# Tuning a minibinder against a plant MBD domain-containing protein

The starting design was a helical minibinder of 71 residues that sat with its second and third helices against the target, an MBD domain-containing protein from the fabids. The structures and binding outcomes described here are a computational model's plausible estimates, and none was measured.

Target sequence: MATKEDNRESPKTSSKNPRVAVRSVDTYAAQCETCLKWRVIPTQEEYEEIRSKIAENPFVCDRKPGVSCEDPADIEYNATRTWVIDKPGLPKTPNGFKRSLVLRRDFSKMDAYYITPTGKKLRTRNEISAFLEANPKYKDVSLEDFNFTSPKVMEDTIPEDAKKINATVGSSGKKAKALKDAA

Starting binder sequence: QSEREMFDEFMRMADEVMMEMAGEELSPEFRRYMERKARRIIRNMRKSGLPFNSERVRFYIRWQIWFYLNQ

A model of the two together, with the target as the first chain:
């Protein structure tokens, strides 16, 4: 199962998007802890399984059938696409639900939401809780399996014109807040 | 490139990235953790005949620091 951008009805405001706009995750990858090569993971479900157990079961190449550290990398880190680092250990999305990430137009952040089995989009923990309460057939689904932590967008993979926008609008505010939180 | 040179470069990158991401030095405990990771990775690269790839190493370091900062 593959994850692709699926925004067919969005008119591109092309003057604001110097790259082909990929607003959702189109590729999942894990870095081998032995050789550091990147391996593409075919489905979001498989990727989330790896992510959820990464602390106790680090990813290595031979987790992919027929692949070893001697094989060429599937993909290399570079600025031909925007890269995001996911927080390790996030839970696997419950069966029937889908966790979706959408990259903001300024490339500053991805926003997370969940699609329910009925097709509703839920954007907060409170909305998840209300959905589970209203739908007893999901009584075994834990609220703790829903996490809205977004991945960090790697600045060296953001298009240069988006970097100019980020530098002028949010750098001082975000920088000052981050320094306060770290102290 | 010798194992010592690779190790020194790995740890230099770790210090640099930690300062970039958090404005801090590596704590003694996290430094020991990163040193263990560096030694393991370098040994595996040598055994497999793989070159020290600075871009892959730097990304790995960013990921490890992100994990550390968000625990």
């Amino acid at each position: 199962m593959a994850t692709k951008e699926d925004n067919r009805e969005s008119p591109k405001t092309s003057s604001k998007n110097p790259r082909v706009a990929v607003r959702s995750v189109d590729t999942y990858a894990a870095q081998c802890e032995t050789c550091l090569k990147w391996r593409v993971i075919p489905t979001q479900e498989e990727y989330e399984e790896i992510r959820s157990k990464i602390a106790e079961n680090p990813f290595v190449c031979d987790r992919k059938p027929g692949v070893s550290c001697e094989d060429p990398a599937d993909i290399e880190y570079n600025a031909t696409r925007t890269w995001v680092i996911d927080k390790p250990g996030l839970p696997k999305t419950p069966n029937g639900f889908k966790r979706s990430l959408v990259l903001r137009r300024d490339f500053s952040k991805m926003d997370a939401y969940y699609i329910t089995p009925t097709g509703k989009k839920l954007r907060t923990r409170n909305e998840i809780s209300a959905f589970l309460e209203a739908n007893p057939k999901y009584k075994d689904v834990s609220l703790e399996d829903f996490n809205f932590t977004s991945p960090k967008v790697m600045e060296d993979t953001i298009p240069e014109d988006a970097k100019k926008i980020n530098a002028t609008v949010g750098s001082s505010g975000k920088k000052a807040k981050a320094l306060k939180d770290a102290a | 490139q010798s194992e010592r040179e690779m190790f020194d470069e790995f740890m230099r990158m770790a210090d640099e990235v930690m300062m970039e991401m958090a404005g801090e030095e590596l704590s003694p405990e996290f430094r020991r953790y990163m040193e263990r990771k560096a030694r393991r990775i370098i040994r595996n690269m040598r055994k497999s005949g793989l070159p020290f790839n600075s871009e892959r190493v730097r990304f790995y370091i960013r990921w490890q620091i992100w994990f550390y900062l968000n625990q």

On helix 2, binder Lys37 and Arg40 formed salt bridges with target Glu33, while binder Ile41, Asn44 and Met45 covered target Thr34 and Leu36. Leu50, in the binder's following loop, touched target Cys35. On helix 3, binder Arg56 paired with target Glu76, binder Tyr60 hydrogen-bonded to target Glu33, and binder Arg62 paired with target Asp156. The binder's aromatic Phe59, Trp63, Trp66 and Phe67 lay along a surface formed by target Trp38, Tyr77, Ile85, Pro88 and Lys152.

Each candidate carried mutations in the binder and was compared with the reference, the best design up to that point.

## 1. Leu50Asp

Leu50Asp gave a better predicted binder than the starting design. The leucine had rested against target Cys35, whereas the aspartate formed a salt bridge with target Lys37. The binder shifted, and its Arg62 lost the salt bridge to target Asp156. A charge pair apparently suited this loop better than a hydrophobic contact, and the candidate became the reference.

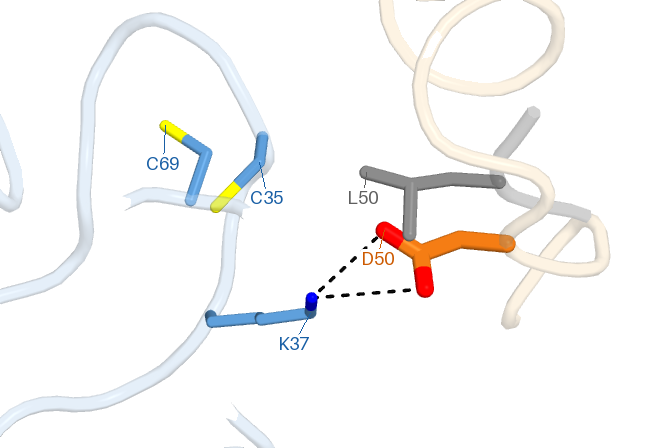
Leu50Asp is shown with the old side chain in gray, the new one in orange, and target Cys35, Lys37 and Cys69 in blue. Each close-up shows one of several predicted models, with close polar atoms joined by dashes; only those that persist from model to model count as bonds in the text.

## 2. Lys37Val/Asp50Trp

With Lys37Val/Asp50Trp, predicted binding was far weaker. On helix 2, valine gave up the lysine's salt bridge to target Glu33 and found no lasting partner. In the loop, tryptophan lay against target Cys35, Lys37, Cys69 and Glu70 but could not replace the aspartate's charge. Losing both salt bridges probably outweighed the added packing, although the effects of the two mutations could not be separated.

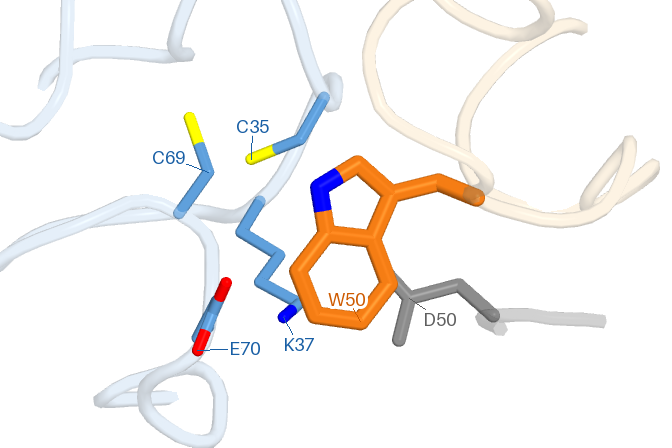
Asp50Trp is shown beside target Cys35, Lys37, Cys69 and Glu70.

## 3. Arg56Tyr

Arg56Tyr scored far below the reference. This helix 3 arginine had lain along target Leu36 and Lys37, with a salt bridge to target Glu76 and a backbone hydrogen bond to target Gln31. Tyrosine kept the packing and reached target Trp38, but lost the backbone bond and offered Glu76 only a hydrogen bond. Binder Arg62 and Trp66 also let go of target Met154 and Asp86, respectively. A neutral hydroxyl seemed a poor substitute for a positive charge facing a carboxylate.

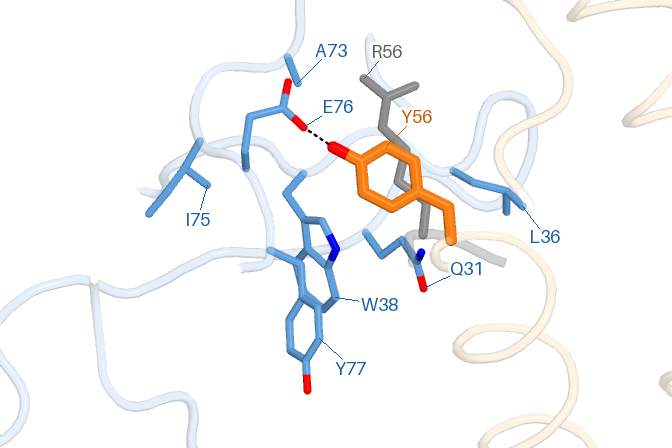
Arg56Tyr appears among target residues including Gln31, Leu36, Trp38 and Glu76.

## 4. Tyr60Glu

The Tyr60Glu candidate was predicted to bind much worse. On helix 3, the tyrosine had spanned target Gln31, Glu33 and Leu36 and hydrogen-bonded to Glu33. Glutamate bonded to target Gln31 and Trp38 instead, and the binder moved. Its Arg62 regained target Asp156, but its Asp50 and Asn44 lost target Lys37 and Thr34, respectively. Removing the ring while placing a negative charge near target Glu33 was the likely cost.

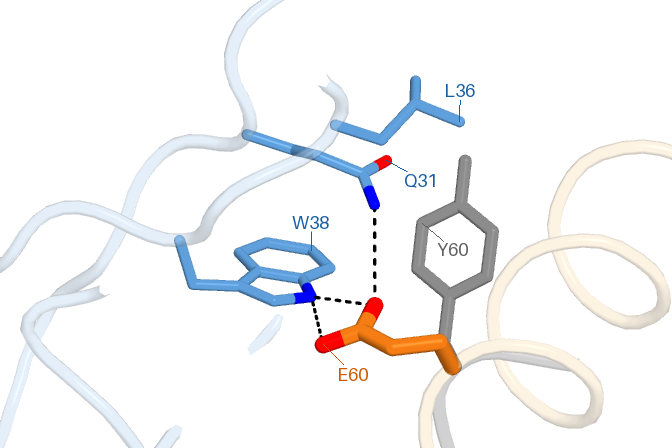
Tyr60Glu is shown with target Gln31, Leu36 and Trp38, with the old binder superimposed on the new pose.

## 5. Tyr60Thr

Tyr60Thr made a poorer predicted binder. Threonine touched target Leu36 and hydrogen-bonded to target Gln31, but no longer reached target Glu33. The binder settled differently, gaining a salt bridge from its Arg62 to target Asp156 while its Arg56 lost the backbone bond to target Gln31. A hydroxyl on a short side chain apparently could not stand in for one at the tip of a ring.

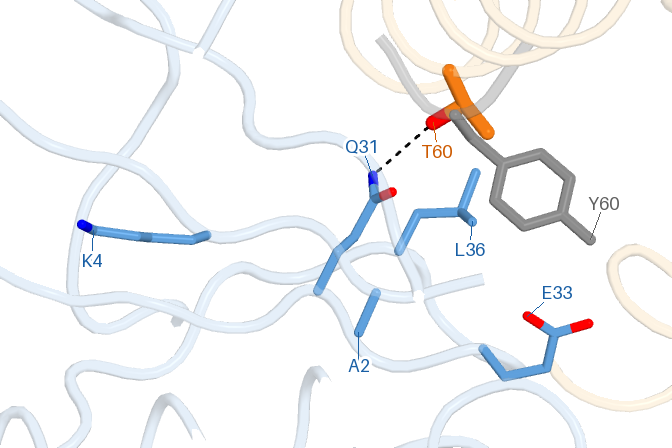
Tyr60Thr appears with target residues including Gln31, Glu33 and Leu36.

## 6. Gln64Tyr

Gln64Tyr was expected to be a far weaker binder. The glutamine on helix 3 had only grazed target Glu33, yet with tyrosine there the binder could not be placed reliably. The bulky ring may have crowded the interface, but the contacts did not explain the result.

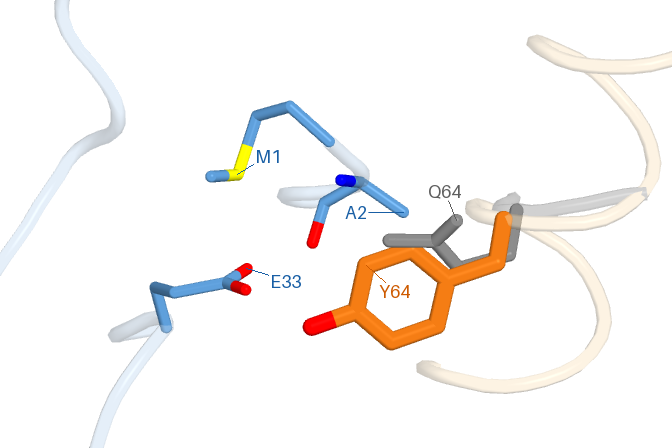
Gln64Tyr is overlaid on the earlier design's pose, near target Met1, Ala2 and Glu33.

## 7. Tyr60Met

Predicted binding was much weaker with Tyr60Met. Methionine still lay against target Gln31 and Leu36, but both the packing and the hydrogen bond with target Glu33 disappeared. The pose changed, and binder Arg56 again lost its backbone bond to target Gln31. This suggested that hydrophobic bulk supplied only part of what the tyrosine offered.

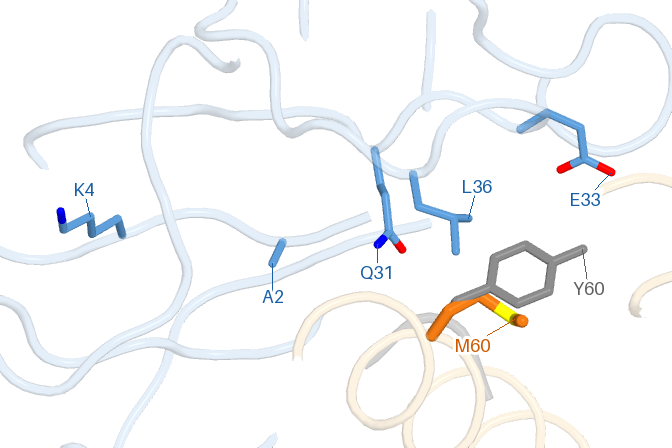
Tyr60Met is drawn with target residues including Gln31, Glu33 and Leu36.

## 8. Arg56Gln

Arg56Gln produced a far poorer predicted binder. No dependable pose emerged, so the glutamine's contacts were unknown. Being shorter than arginine and uncharged, it could not have kept the salt bridge to target Glu76, a plausible reason for the loss.

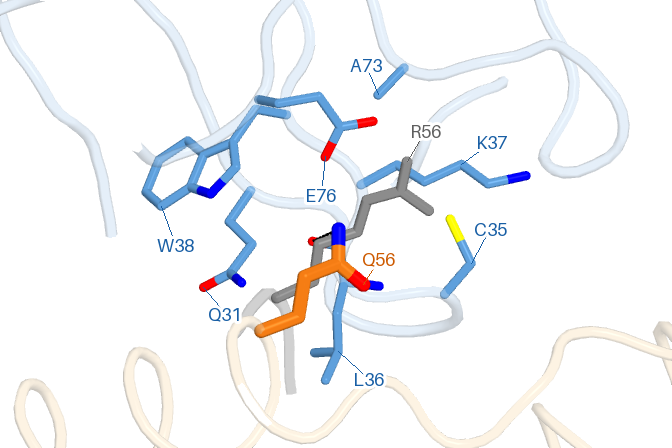
Arg56Gln is shown among target residues including Gln31, Leu36, Lys37 and Glu76.

## 9. Arg40Gln

Arg40Gln scored below the reference. From helix 2, the arginine had held target Glu33 through a salt bridge to its side chain and a hydrogen bond to its backbone. Glutamine made no persistent contact with the target. Although it can donate hydrogen bonds, it probably lacked the reach and charge to engage this acidic loop residue.

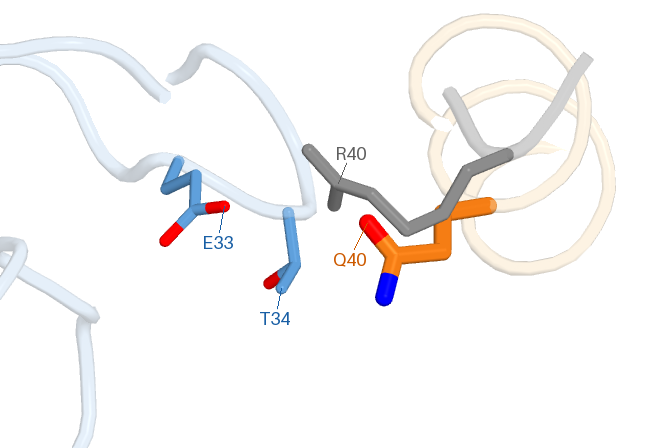
Arg40Gln is shown opposite target Glu33 and Thr34.

## 10. Arg56Leu

With Arg56Leu, the design was predicted to bind far worse. In a shifted pose, leucine retained only the contact with target Leu36, leaving target Gln31, Lys37 and Glu76. Aromatic, polar and aliphatic replacements had now all fared badly, which pointed to a need for arginine's combination of a long stem and a charged tip.

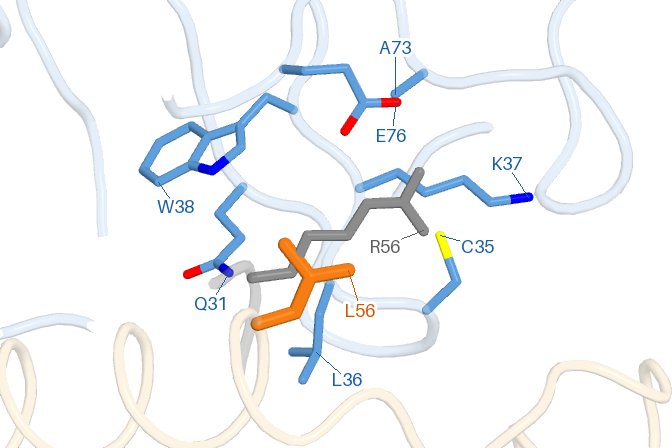
Arg56Leu appears with target residues including Gln31, Leu36, Lys37 and Glu76.

## 11. Lys37Trp/Asn44His

Lys37Trp/Asn44His was expected to be a much weaker binder. In the reference, binder Lys37 had paired with target Glu33, and binder Asn44 had nestled against target Thr34 and hydrogen-bonded to its backbone. With rings at both helix 2 positions, the binder's placement became uncertain. Lost polar contacts or added bulk could have been responsible, and neither mutation could be singled out.

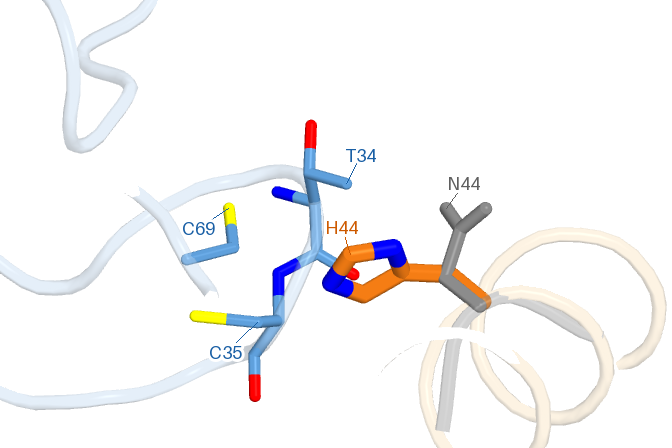
Asn44His is overlaid on the earlier design's pose, beside target Thr34, Cys35 and Cys69.

## 12. Asp50Ala

Asp50Ala weakened predicted binding. Alanine lost the salt bridge to target Lys37 and touched target Cys35, as the original leucine had. The binder moved, and its Arg62 parted from target Met154. With both a small and a larger nonpolar side chain trailing aspartate, its advantage seemed to come from charge more than size.

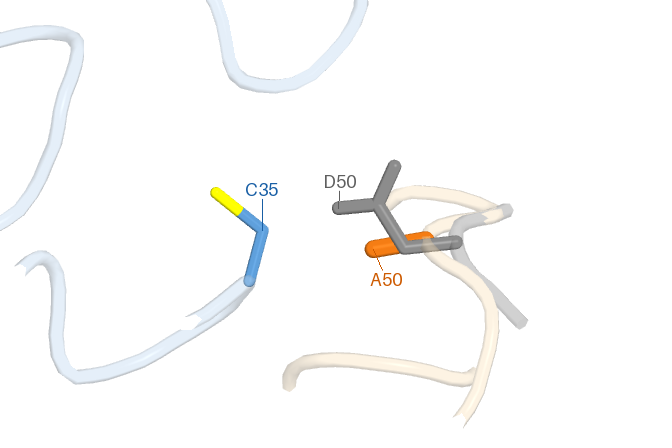
Asp50Ala is shown near target Cys35, with the old binder superimposed on the new pose.

## 13. Phe67Tyr

Phe67Tyr left predicted binding about the same. The helix 3 phenylalanine had touched target Ala55 and Pro88, and tyrosine kept only Pro88. The pose shifted, and binder Arg62 gained a hydrogen bond to target Tyr77. Either ring seemed able to cover the proline, and the reference kept its phenylalanine.

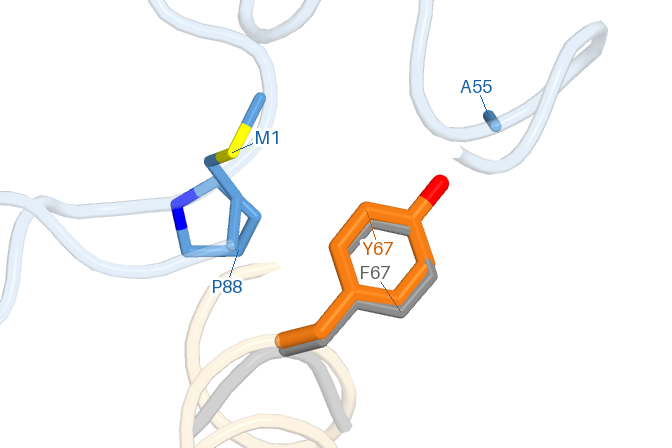
Phe67Tyr is drawn with target Met1, Ala55 and Pro88.

## 14. Tyr60Ser/Asn70Glu

Tyr60Ser/Asn70Glu was a poorer predicted binder. In an altered pose, serine touched target Leu36 but lost target Gln31 and Glu33. At the end of helix 3, the asparagine had leaned on target Lys87, whereas glutamate found no stable contact despite its complementary charge. The result fitted the other replacements of binder Tyr60, though Asn70Glu may have contributed. The contacts did not explain why the serine and threonine candidates lost less than the methionine one.

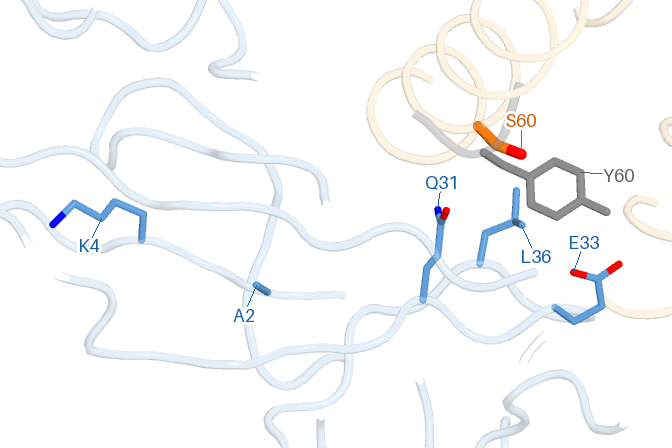
Tyr60Ser appears with target residues including Gln31, Glu33 and Leu36.

## 15. Trp63Arg/Trp66Tyr

Trp63Arg/Trp66Tyr was predicted to bind far better. Binder Trp63 had rested on target Ile85 and Pro88. In the new pose, arginine kept the Ile85 contact and added a hydrogen bond to target Gln31. One turn along helix 3, tyrosine preserved binder Trp66's contacts with target Ile85 and Lys152, though not those with target Asp86 and Lys87.

Arginine may have suited this mixed surface because its stem can cover a hydrophobic residue while its tip reaches a polar one. Neither mutation was tested alone, however, so the gain belonged to the pair. Both joined Asp50 in the new reference.

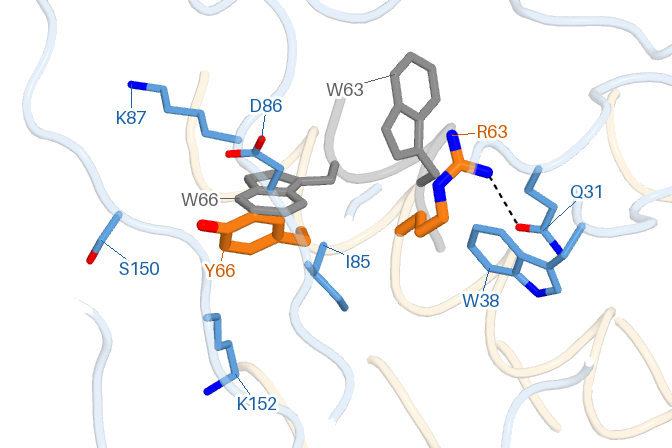
Trp63Arg/Trp66Tyr is shown with target residues including Gln31, Trp38, Ile85 and Lys152.

## 16. Phe59Met

Phe59Met scored above the reference. The helix 3 phenylalanine had contacted target Trp38, Tyr77, Trp83, Ile85 and Met154. Of these, methionine kept Trp38, Tyr77 and Ile85, and binder Arg62 gained a hydrogen bond to target Tyr77. A flexible side chain may have fitted this hydrophobic patch more comfortably than a rigid ring, even while touching less of it. The mutation was carried forward.

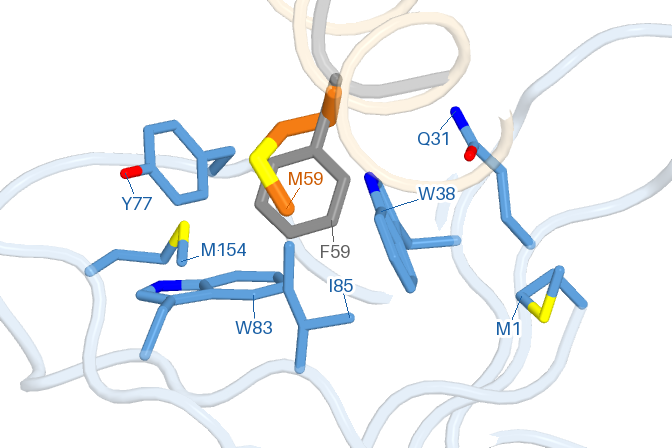
Phe59Met appears among target residues including Trp38, Tyr77, Trp83, Ile85 and Met154.

## The final design

The best design was candidate 16, carrying Leu50Asp/Phe59Met/Trp63Arg/Trp66Tyr. It was a far better predicted binder than the starting design, and its interface was modelled with confidence.

Final binder sequence: QSEREMFDEFMRMADEVMMEMAGEELSPEFRRYMERKARRIIRNMRKSGDPFNSERVRMYIRRQIYFYLNQ

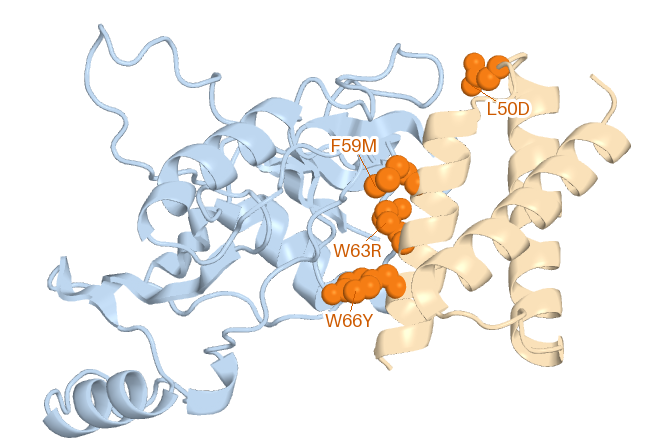
The whole final complex is shown with the target in pale blue, the binder in pale orange, and the side chains that differ from the start as orange spheres.

## What this target wants from a binder

The predictions favored a hydrophobic contact with target Leu36, surrounded by well-matched polar groups. The clearest preferences were on helix 3: arginine at binder position 56, pairing with target Glu76, and tyrosine at 60, covering Leu36 while hydrogen-bonding to target Glu33. They also favored arginine at binder position 40, facing Glu33, and aspartate at 50, facing target Lys37. Binder Lys37 and Asn44 contacted target Glu33 and Thr34, respectively, but were changed only in double mutations, so their individual importance remained uncertain.

Toward target Trp38, Tyr77 and Ile85, the predictions favored a flexible methionine at binder position 59, along with arginine at 63 and tyrosine at 66 as a pair. Binder Arg62 ended up bonded to target Tyr77 and Asp156, and either phenylalanine or tyrosine served at binder position 67 over target Pro88.

The predictions argued against removing the charges at binder positions 40, 50 and 56, replacing Tyr60 with a short, acidic or purely hydrophobic side chain, and putting tyrosine at 64. Overall, they favored side chains with the charge and reach to meet a particular target partner over those that simply covered more surface.